# Substitutions at an antibody interface with a cofactor biosynthesis domain

The target was a dinitrogenase iron-molybdenum cofactor biosynthesis domain-containing protein: MKRIALSTFNNRISSRLDSADEIQILTLKDKLVKKTETIRIIPSSPLDKIQQILELNPDVLICGGLTQLCDSKLKNSKINVIPWVKGNTEEVLKEFIEGRLSETELTSEKIN

The starting binder was an antibody Fv: VH: QVQLVQSGAEVKKPGSSVKVSCKASGYTPNRYAINWVRQAPGQGLEWMGRVLMIIDETDYAEKFKKRVTITADKSTSTAYMELSSLRSEDTAVYYCARGAPGGYYFLYWGQGTLVTVSS VL: EIVLTQSPDFQSVTPKEKVTITCSANSAVDDIYWYQQKPDQSPKLWVHGTSNLASGVPSRFSGSGSGTDFTLTINSLEAEDAATYYCHHSDGFTSTFGGGTKVEIK

Structure prediction before any mutation:
Amino acid sequence: MKRIALSTFNNRISSRLDSADEIQILTLKDKLVKKTETIRIIPSSPLDKIQQILELNPDVLICGGLTQLCDSKLKNSKINVIPWVKGNTEEVLKEFIEGRLSETELTSEKIN
Amino acid sequence: QVQLVQSGAEVKKPGSSVKVSCKASGYTPNRYAINWVRQAPGQGLEWMGRVLMIIDETDYAEKFKKRVTITADKSTSTAYMELSSLRSEDTAVYYCARGAPGGYYFLYWGQGTLVTVSS
Amino acid sequence: EIVLTQSPDFQSVTPKEKVTITCSANSAVDDIYWYQQKPDQSPKLWVHGTSNLASGVPSRFSGSGSGTDFTLTINSLEAEDAATYYCHHSDGFTSTFGGGTKVEIK
Repeated sequence: MKRIALSTFNNRISSRLDSADEIQILTLKDKLVKKTETIRIIPSSPLDKIQQILELNPDVLICGGLTQLCDSKLKNSKINVIPWVKGNTEEVLKEFIEGRLSETELTSEKIN
Repeated sequence: QVQLVQSGAEVKKPGSSVKVSCKASGYTPNRYAINWVRQAPGQGLEWMGRVLMIIDETDYAEKFKKRVTITADKSTSTAYMELSSLRSEDTAVYYCARGAPGGYYFLYWGQGTLVTVSS
Repeated sequence: EIVLTQSPDFQSVTPKEKVTITCSANSAVDDIYWYQQKPDQSPKLWVHGTSNLASGVPSRFSGSGSGTDFTLTINSLEAEDAATYYCHHSDGFTSTFGGGTKVEIK
């Protein structure tokens, strides 16, 4: 089983990780969502929000934009971070499990 | 630049196993599925299976499900395909391939690995 | 399981003539992808999303179709188009290929 965290706002990936209201944690087995948990982020400093995410201990975090400081703190953990993602949570999850999720702002790869 | 580099050619006896590696490089390789496709001499392409390296999630073609094991090492961005109980008809070029962002088609292909099964 | 049947298996065609390759699925699919392969080379993406030419593919190629029936067309065959062409479908987890169509210059 794998735990996939999405930083969300109104069923979309939040445009900024440090302004996200919720973390949705999806437990996956065999490409199926077995469990969905919604965890509200306690309003706090950006680093305190990152600490809350670290304590959830997901396998993967899919998020929008993040500062270099937040990125560095997450990279020192075992969490696989996929930053700079946009879209509806259901569509983003589908792209992820099908192995084609890209970073919208950081990818240089293009389909011709 | 995305690149897939495969291990070298192998000669195997019937009944043995072979393990082919595919090292992915370039932008964020672990979040893309690595697919394995083989081609026997003079024959068509056969999809064998895939791995999504970031969560180690696999799918296999029914034909190969009992004999193939696909694994990944995220720290080196390397996928592996192991085919067991080799027969002469397993002689083929084995390719790894990766999809494109937002698509299911295989944009990047490894150079291929010739596996020859002979007594 | 989706099965793709290509026709014909083989064509020998006079230069400048039209080539038509078909790919038929055993049930409806959303998209077909096409690959060109020359001897001793890896396949190359040729058409994606049924009708979108990959980078560097000449405009004499076109893809079309929907449902179960798909076509790759070369409207005026050139010598460098001699190759084997494969159709491909994926649902995002599994994939299948057609049997291939070899095109030769007569």

The site centred on the target's helical residues Lys94 to Glu98 and the following loop, Gly99 to Glu103. Beside them lay Asp30, Lys31 and strand residues including Lys2, Val60, Asn80 and Ile82.

Binder residues are marked HC (heavy chain) or LC (light chain), and unmarked residues belong to the target. Numbering is sequential along each chain. Each mutant was made from, and compared with, the best design so far, termed the parent. All structures and outcomes were computed, without experimental confirmation.

## HC P101R + LC F93S

Carrying HC P101R + LC F93S, the antibody was predicted to bind far worse than the parent. HC Pro101 in CDR-H3 had rested against Ser102 and Glu109, and LC Phe93 in CDR-L3 against Lys31, Ile97 and Glu98. The mutant could not be placed reliably, and neither substitution could be singled out.

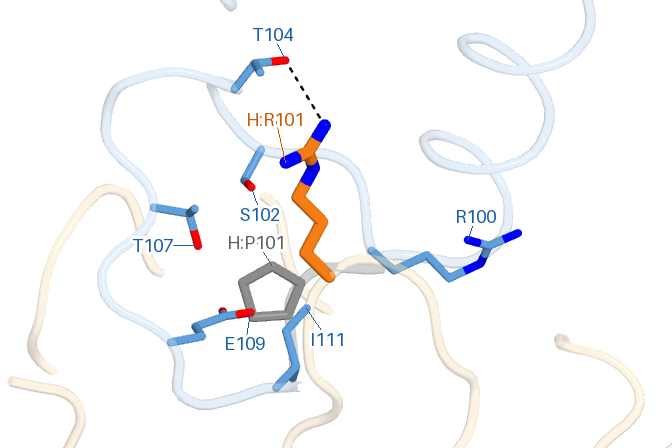
HC P101R near Ser102 and Glu109, with the old side chain gray, the new one orange and target residues blue. Each close-up shows one of several predicted models, with close polar atoms joined by dashes; the discussion ignores those that don't recur across predictions.

## HC L107E

Mutant HC L107E showed a large loss in predicted affinity. This CDR-H3 leucine had no persistent target contact, so the contacts did not explain why the modelled complex became uncertain.

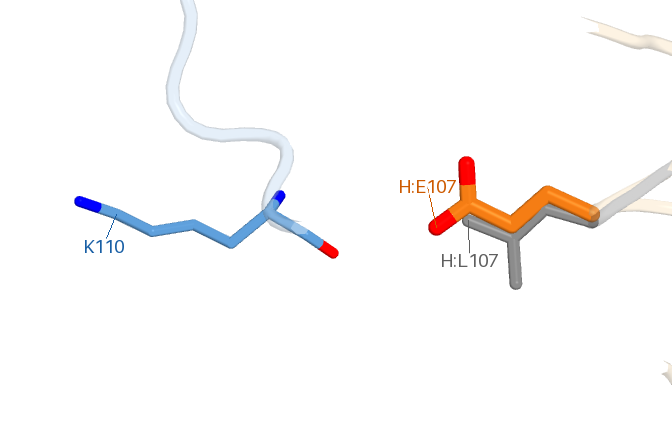
HC L107E overlaid on the parent's pose, with Lys110.

## HC Y104E

Once HC Y104E was made, the modelled interaction was severely undermined. The CDR-H3 tyrosine had packed against and hydrogen-bonded to Glu98 and Arg100. No dependable pose remained, possibly because Glu98 repelled the new carboxylate.

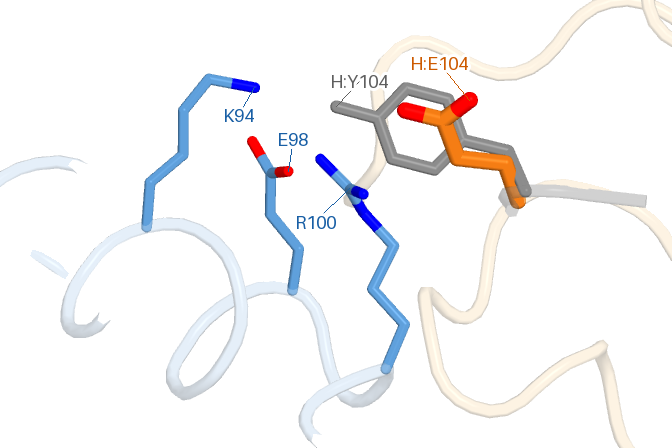
HC Y104E overlaid on the parent's pose, with Lys94, Glu98 and Arg100.

## HC I55E + HC G103E

With HC I55E + HC G103E, the expected result was a large loss of binding. HC Ile55 in CDR-H2 had lain against Lys2 and Phe96, whereas HC Gly103 in CDR-H3 only grazed Arg100. Burying a charge beside Phe96 may have been costly, but the mutant's placement was too uncertain to tell.

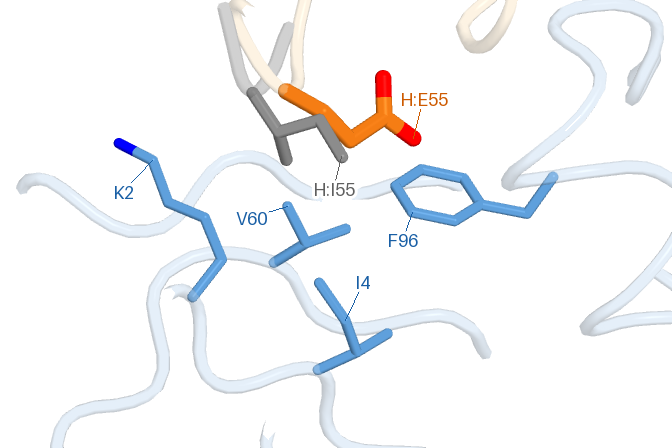
HC I55E overlaid on the parent's pose, with Lys2 and Phe96.

## HC Y27I + HC R50K

Bearing HC Y27I + HC R50K, the antibody was predicted to bind far worse, and it had no reliable pose. HC Tyr27 in CDR-H1 had hydrogen-bonded to Glu103, and HC Arg50 in CDR-H2 to the backbone of Ile97 and Glu98. Isoleucine lacks a hydroxyl and lysine bridges carbonyls less readily than arginine, so either change could have contributed.

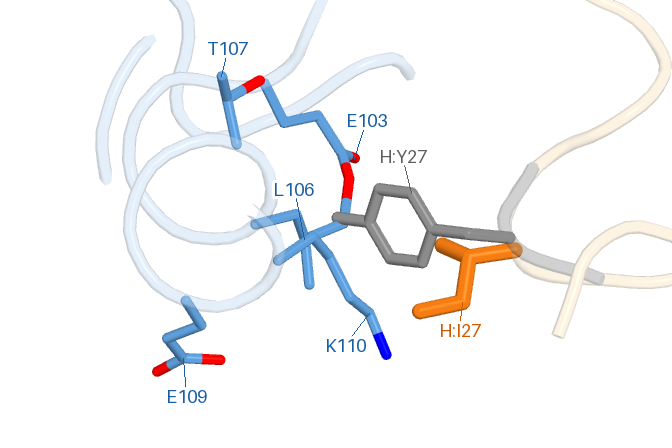
HC Y27I near Glu103 and Leu106.

## HC R31Y + HC L52N

Mutant HC R31Y + HC L52N suffered a steep fall in computed affinity. HC Arg31 in CDR-H1 had touched Ile82 and formed a salt bridge with Glu103, while HC Leu52 in CDR-H2 had covered Ile97 and Gly99. Removing the charge, the nonpolar packing or both may explain why no convincing complex emerged.

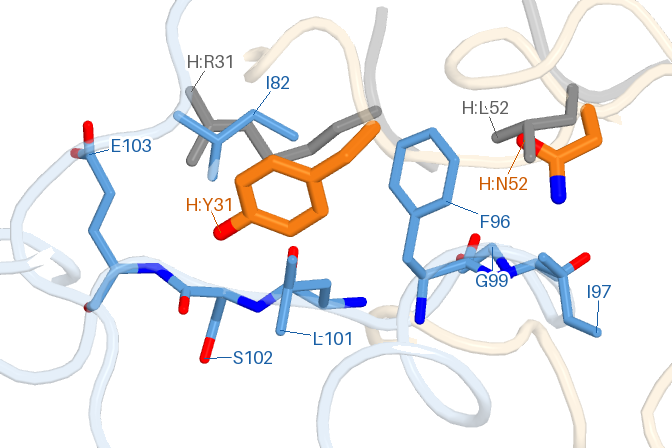
HC R31Y + HC L52N overlaid on the parent's pose, with Ile82, Ile97, Gly99 and Glu103.

## HC G102L

After HC G102L, the predicted interaction was greatly weakened. The CDR-H3 glycine had hydrogen-bonded to Arg100 through its backbone, whereas leucine held no lasting target contact. The added side chain may have altered how the loop approached the target.

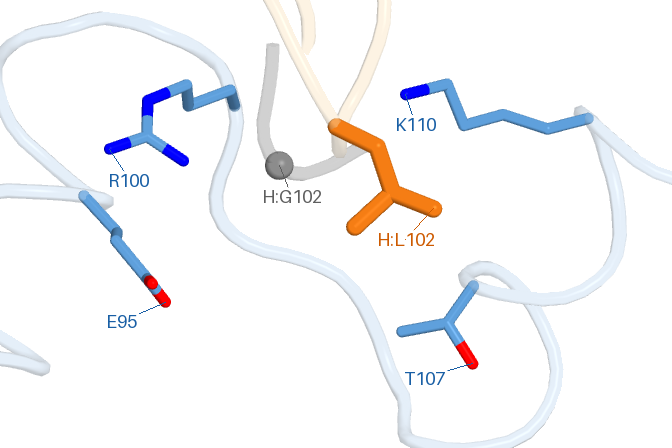
HC G102L near Glu95 and Arg100.

## HC R31Y + HC I54L

Taking on HC R31Y + HC I54L brought a predicted loss of binding. HC Tyr31 packed against Ile82, Leu101 and Glu103, but offered Glu103 a hydrogen bond in place of the salt bridge. In CDR-H2, HC Leu54 kept the isoleucine's contacts with Val60, Asn80, Ile82 and Phe96. The missing charge pair may have mattered, as may losses elsewhere, including the hydrogen bond between HC Tyr104 and Arg100.

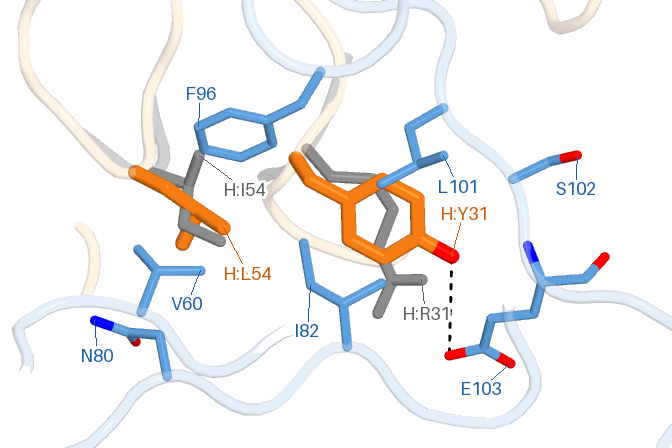
HC R31Y + HC I54L near Ile82, Phe96 and Glu103.

## HC R31S

Carrying HC R31S alone, the antibody was predicted to bind far worse and could not be positioned with confidence. Serine was probably too short to reach Ile82 and Glu103, as both arginine and tyrosine had done.

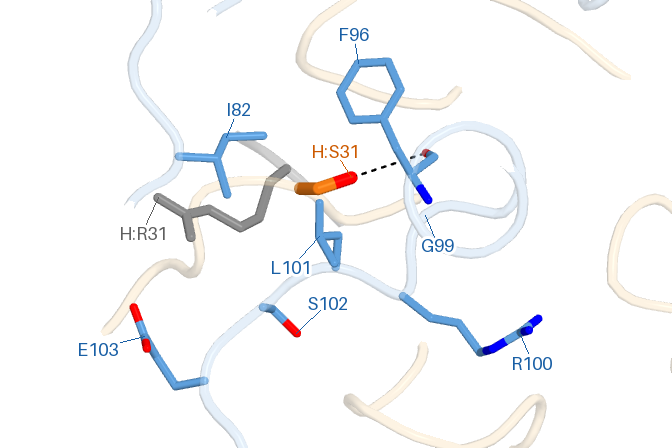
HC R31S near Ile82, Leu101 and Glu103.

## HC I55G + HC Y105H

Mutant HC I55G + HC Y105H showed a large drop in modelled affinity, with no trustworthy pose. Glycine removed the side chain that had met Lys2 and Phe96, and histidine replaced a CDR-H3 tyrosine that had leaned on Ile111. Lost packing was a plausible cause at either position.

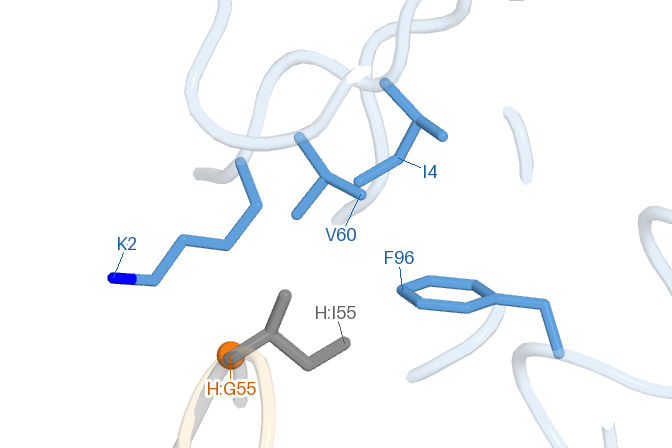
HC I55G overlaid on the parent's pose, with Lys2 and Phe96.

## HC G103S

Once HC G103S was made, the predicted interaction was strengthened, and this mutant replaced the starting design as parent. Serine, like glycine, merely brushed Arg100. Elsewhere, HC Tyr32 gained a hydrogen bond to the Leu101 backbone, while some packing against Glu109 and Ile111 disappeared. The benefit was probably indirect, perhaps arising from a less flexible CDR-H3.

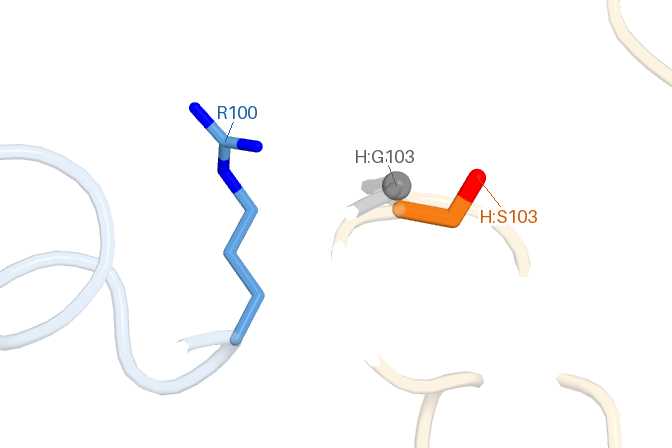
HC G103S beside Arg100.

## HC R31H + HC I54V

With HC R31H + HC I54V, the expected result was improved binding, and both were carried forward. HC His31 kept the parent's packing and its hydrogen bond to the Leu101 backbone, exchanged the Glu103 salt bridge for a hydrogen bond, and added packing against Phe96 and Leu101. The smaller HC Val54 retained Asn80 and Phe96 but released Val60 and Ile82, and HC Tyr27 lost its hydrogen bond to Glu103. The compact, polar ring may have fitted well, although its contribution was not isolated.

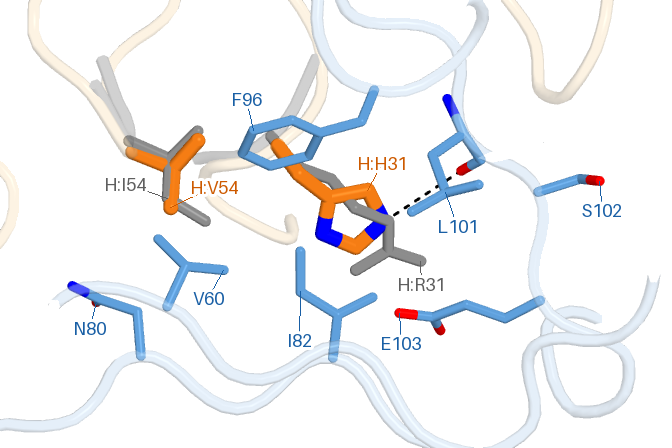
HC R31H + HC I54V near Asn80, Ile82, Phe96, Leu101 and Glu103.

## HC P101D

Bearing HC P101D, the antibody was predicted to bind far worse. Proline had packed against Ser102, and the mutant had no well-defined placement. Aspartate may have loosened CDR-H3 or introduced a poorly accommodated charge.

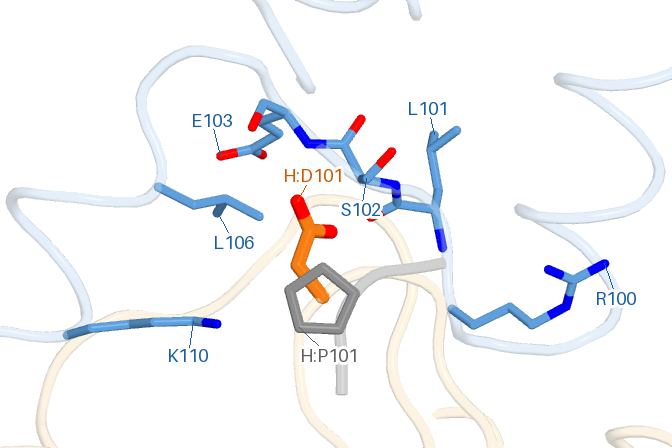
HC P101D overlaid on the parent's pose, with Arg100, Ser102 and Glu103.

## HC Y104R

Mutant HC Y104R gained predicted affinity and became the parent. Tyrosine had hydrogen-bonded to Lys94, Glu98 and Arg100. Arginine instead formed a salt bridge with Glu98, and HC Tyr27 regained its hold on Glu103. These gains apparently outweighed the nearby positive charges of Lys94 and Arg100, consistent with the earlier result for glutamate here.

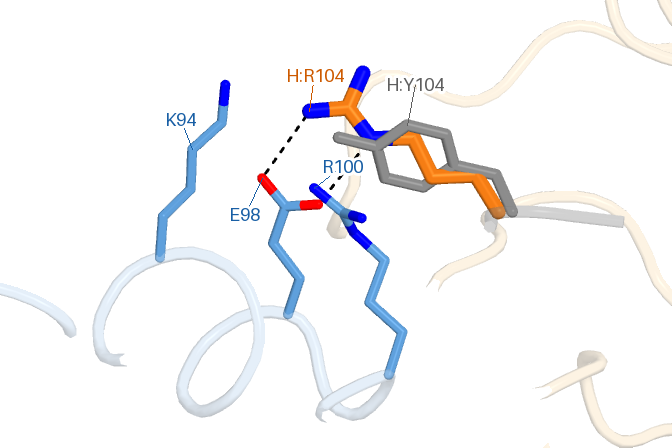
HC Y104R near Lys94, Glu98 and Arg100.

## HC R50L + HC P101D

Once HC R50L + HC P101D was introduced, the modelled interaction was weakened. HC Leu50 gave up the hydrogen bonds to the Ile97 and Glu98 backbone and scarcely reached Lys31, which also lost its salt bridge with HC Glu57. HC Asp101 still met Ser102. The penalty was milder than for HC P101D alone, but the parents differed, so this did not demonstrate a rescue by leucine.

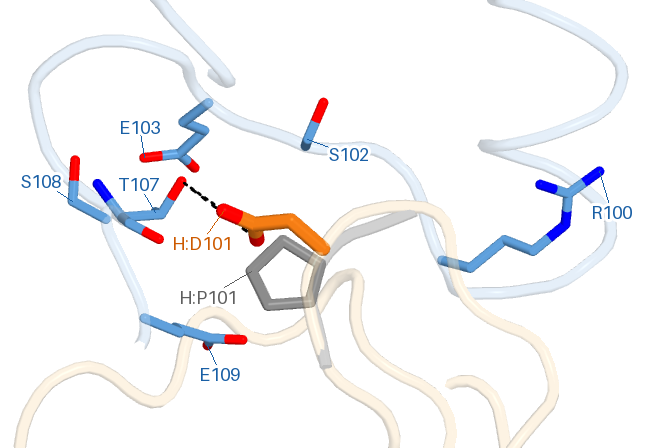
HC P101D near Arg100, Ser102 and Glu103.

## HC R104D + LC F93L

Taking on HC R104D + LC F93L produced a large predicted loss of binding. HC Asp104 lay against Arg100 without the Glu98 salt bridge, the pose shifted, and HC Gly102 lost a hydrogen bond to Arg100. Since LC Leu93 kept the phenylalanine's partners, charge reversal was the likelier cause, though it was not tested alone.

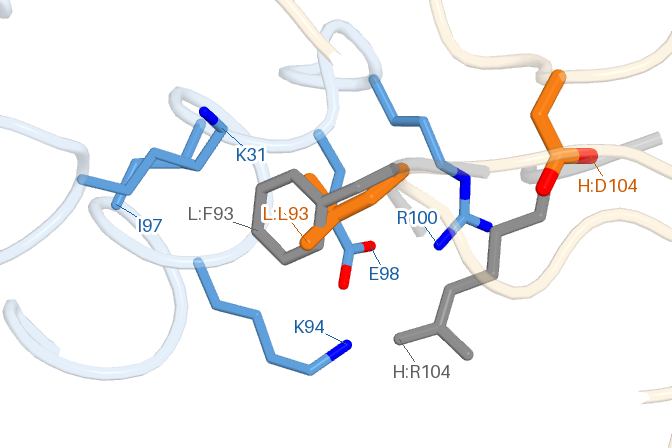
HC R104D + LC F93L near Lys31, Ile97, Glu98 and Arg100.

## HC E57Q + HC G102W

Carrying HC E57Q + HC G102W, the antibody was predicted to bind worse. In CDR-H2, HC Gln57 replaced a like-charge approach to Asp30 with a hydrogen bond, but forfeited the Lys31 salt bridge. HC Trp102 preserved the backbone bonds to Arg100 and added contacts with Glu95, Leu101 and Ser102, so bulk could be accommodated. However, HC His31 and HC Tyr32 lost contacts with Leu101, suggesting that the new interactions came at the expense of existing ones.

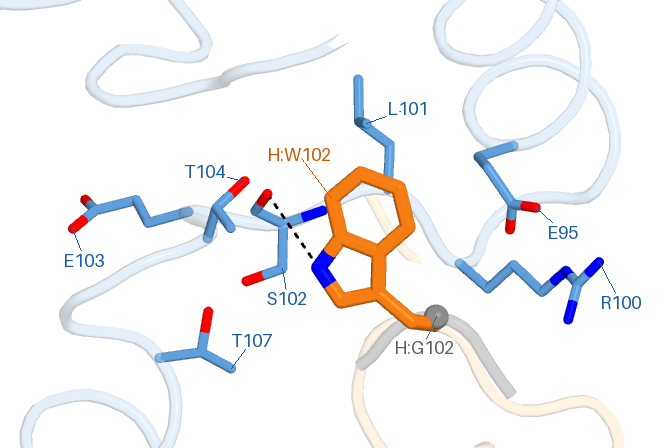
HC G102W near Glu95, Arg100, Leu101 and Ser102.

## LC F93I

Mutant LC F93I showed essentially unchanged predicted affinity and was not retained. Isoleucine met Lys31, Ile97 and Glu98 as phenylalanine had, suggesting that nonpolar bulk sufficed without an aromatic ring.

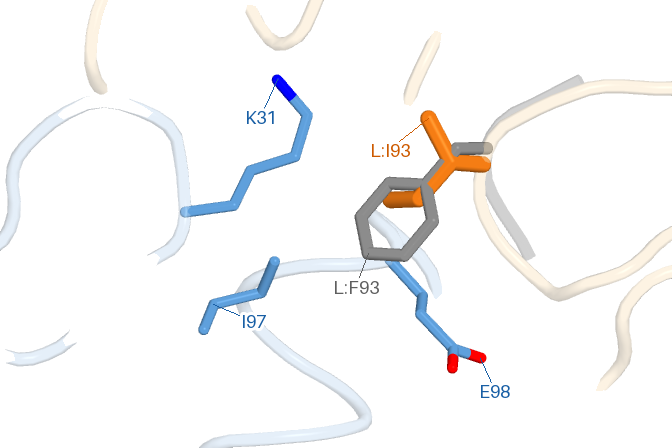
LC F93I near Lys31, Ile97 and Glu98.

## The final design and the target's preferences

The best design carried HC R31H + HC I54V + HC G103S + HC Y104R. Its interface was modelled with confidence, and it was predicted to bind far better than the starting antibody.

Its sequence was: VH: QVQLVQSGAEVKKPGSSVKVSCKASGYTPNHYAINWVRQAPGQGLEWMGRVLMVIDETDYAEKFKKRVTITADKSTSTAYMELSSLRSEDTAVYYCARGAPGSRYFLYWGQGTLVTVSS VL: EIVLTQSPDFQSVTPKEKVTITCSANSAVDDIYWYQQKPDQSPKLWVHGTSNLASGVPSRFSGSGSGTDFTLTINSLEAEDAATYYCHHSDGFTSTFGGGTKVEIK

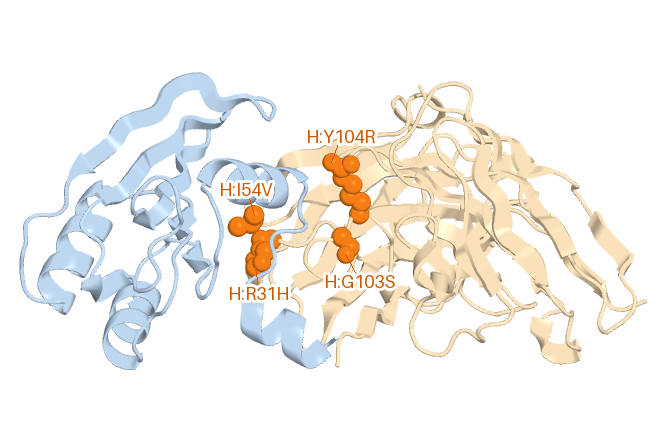
The final complex, with the target pale blue, the binder pale orange and the substituted side chains as orange spheres.

The predictions favored a binder that gripped the target's backbone where the helix gave way to the loop: HC Arg50 at Ile97 and Glu98, HC Ala33 at Gly99, HC Gly102 at Arg100 and HC Tyr32 at Leu101. Around this core, nonpolar side chains at HC 52, HC 54, HC 55 and LC 93 covered Phe96 and Ile97, while HC Glu57 and HC Asp59 paired with Lys31.

Single substitutions supported serine at HC 103 and arginine at HC 104, facing Glu98. HC 31 appeared to need a side chain large enough to reach Ile82 and capable of hydrogen bonding, with histidine faring best when accompanied by HC Val54. The predictions disfavored serine at HC 31, leucine at HC 102 and acidic residues at HC 101, HC 104 or HC 107. Paired substitutions also argued, less directly, against replacing HC Arg50 or HC Ile55.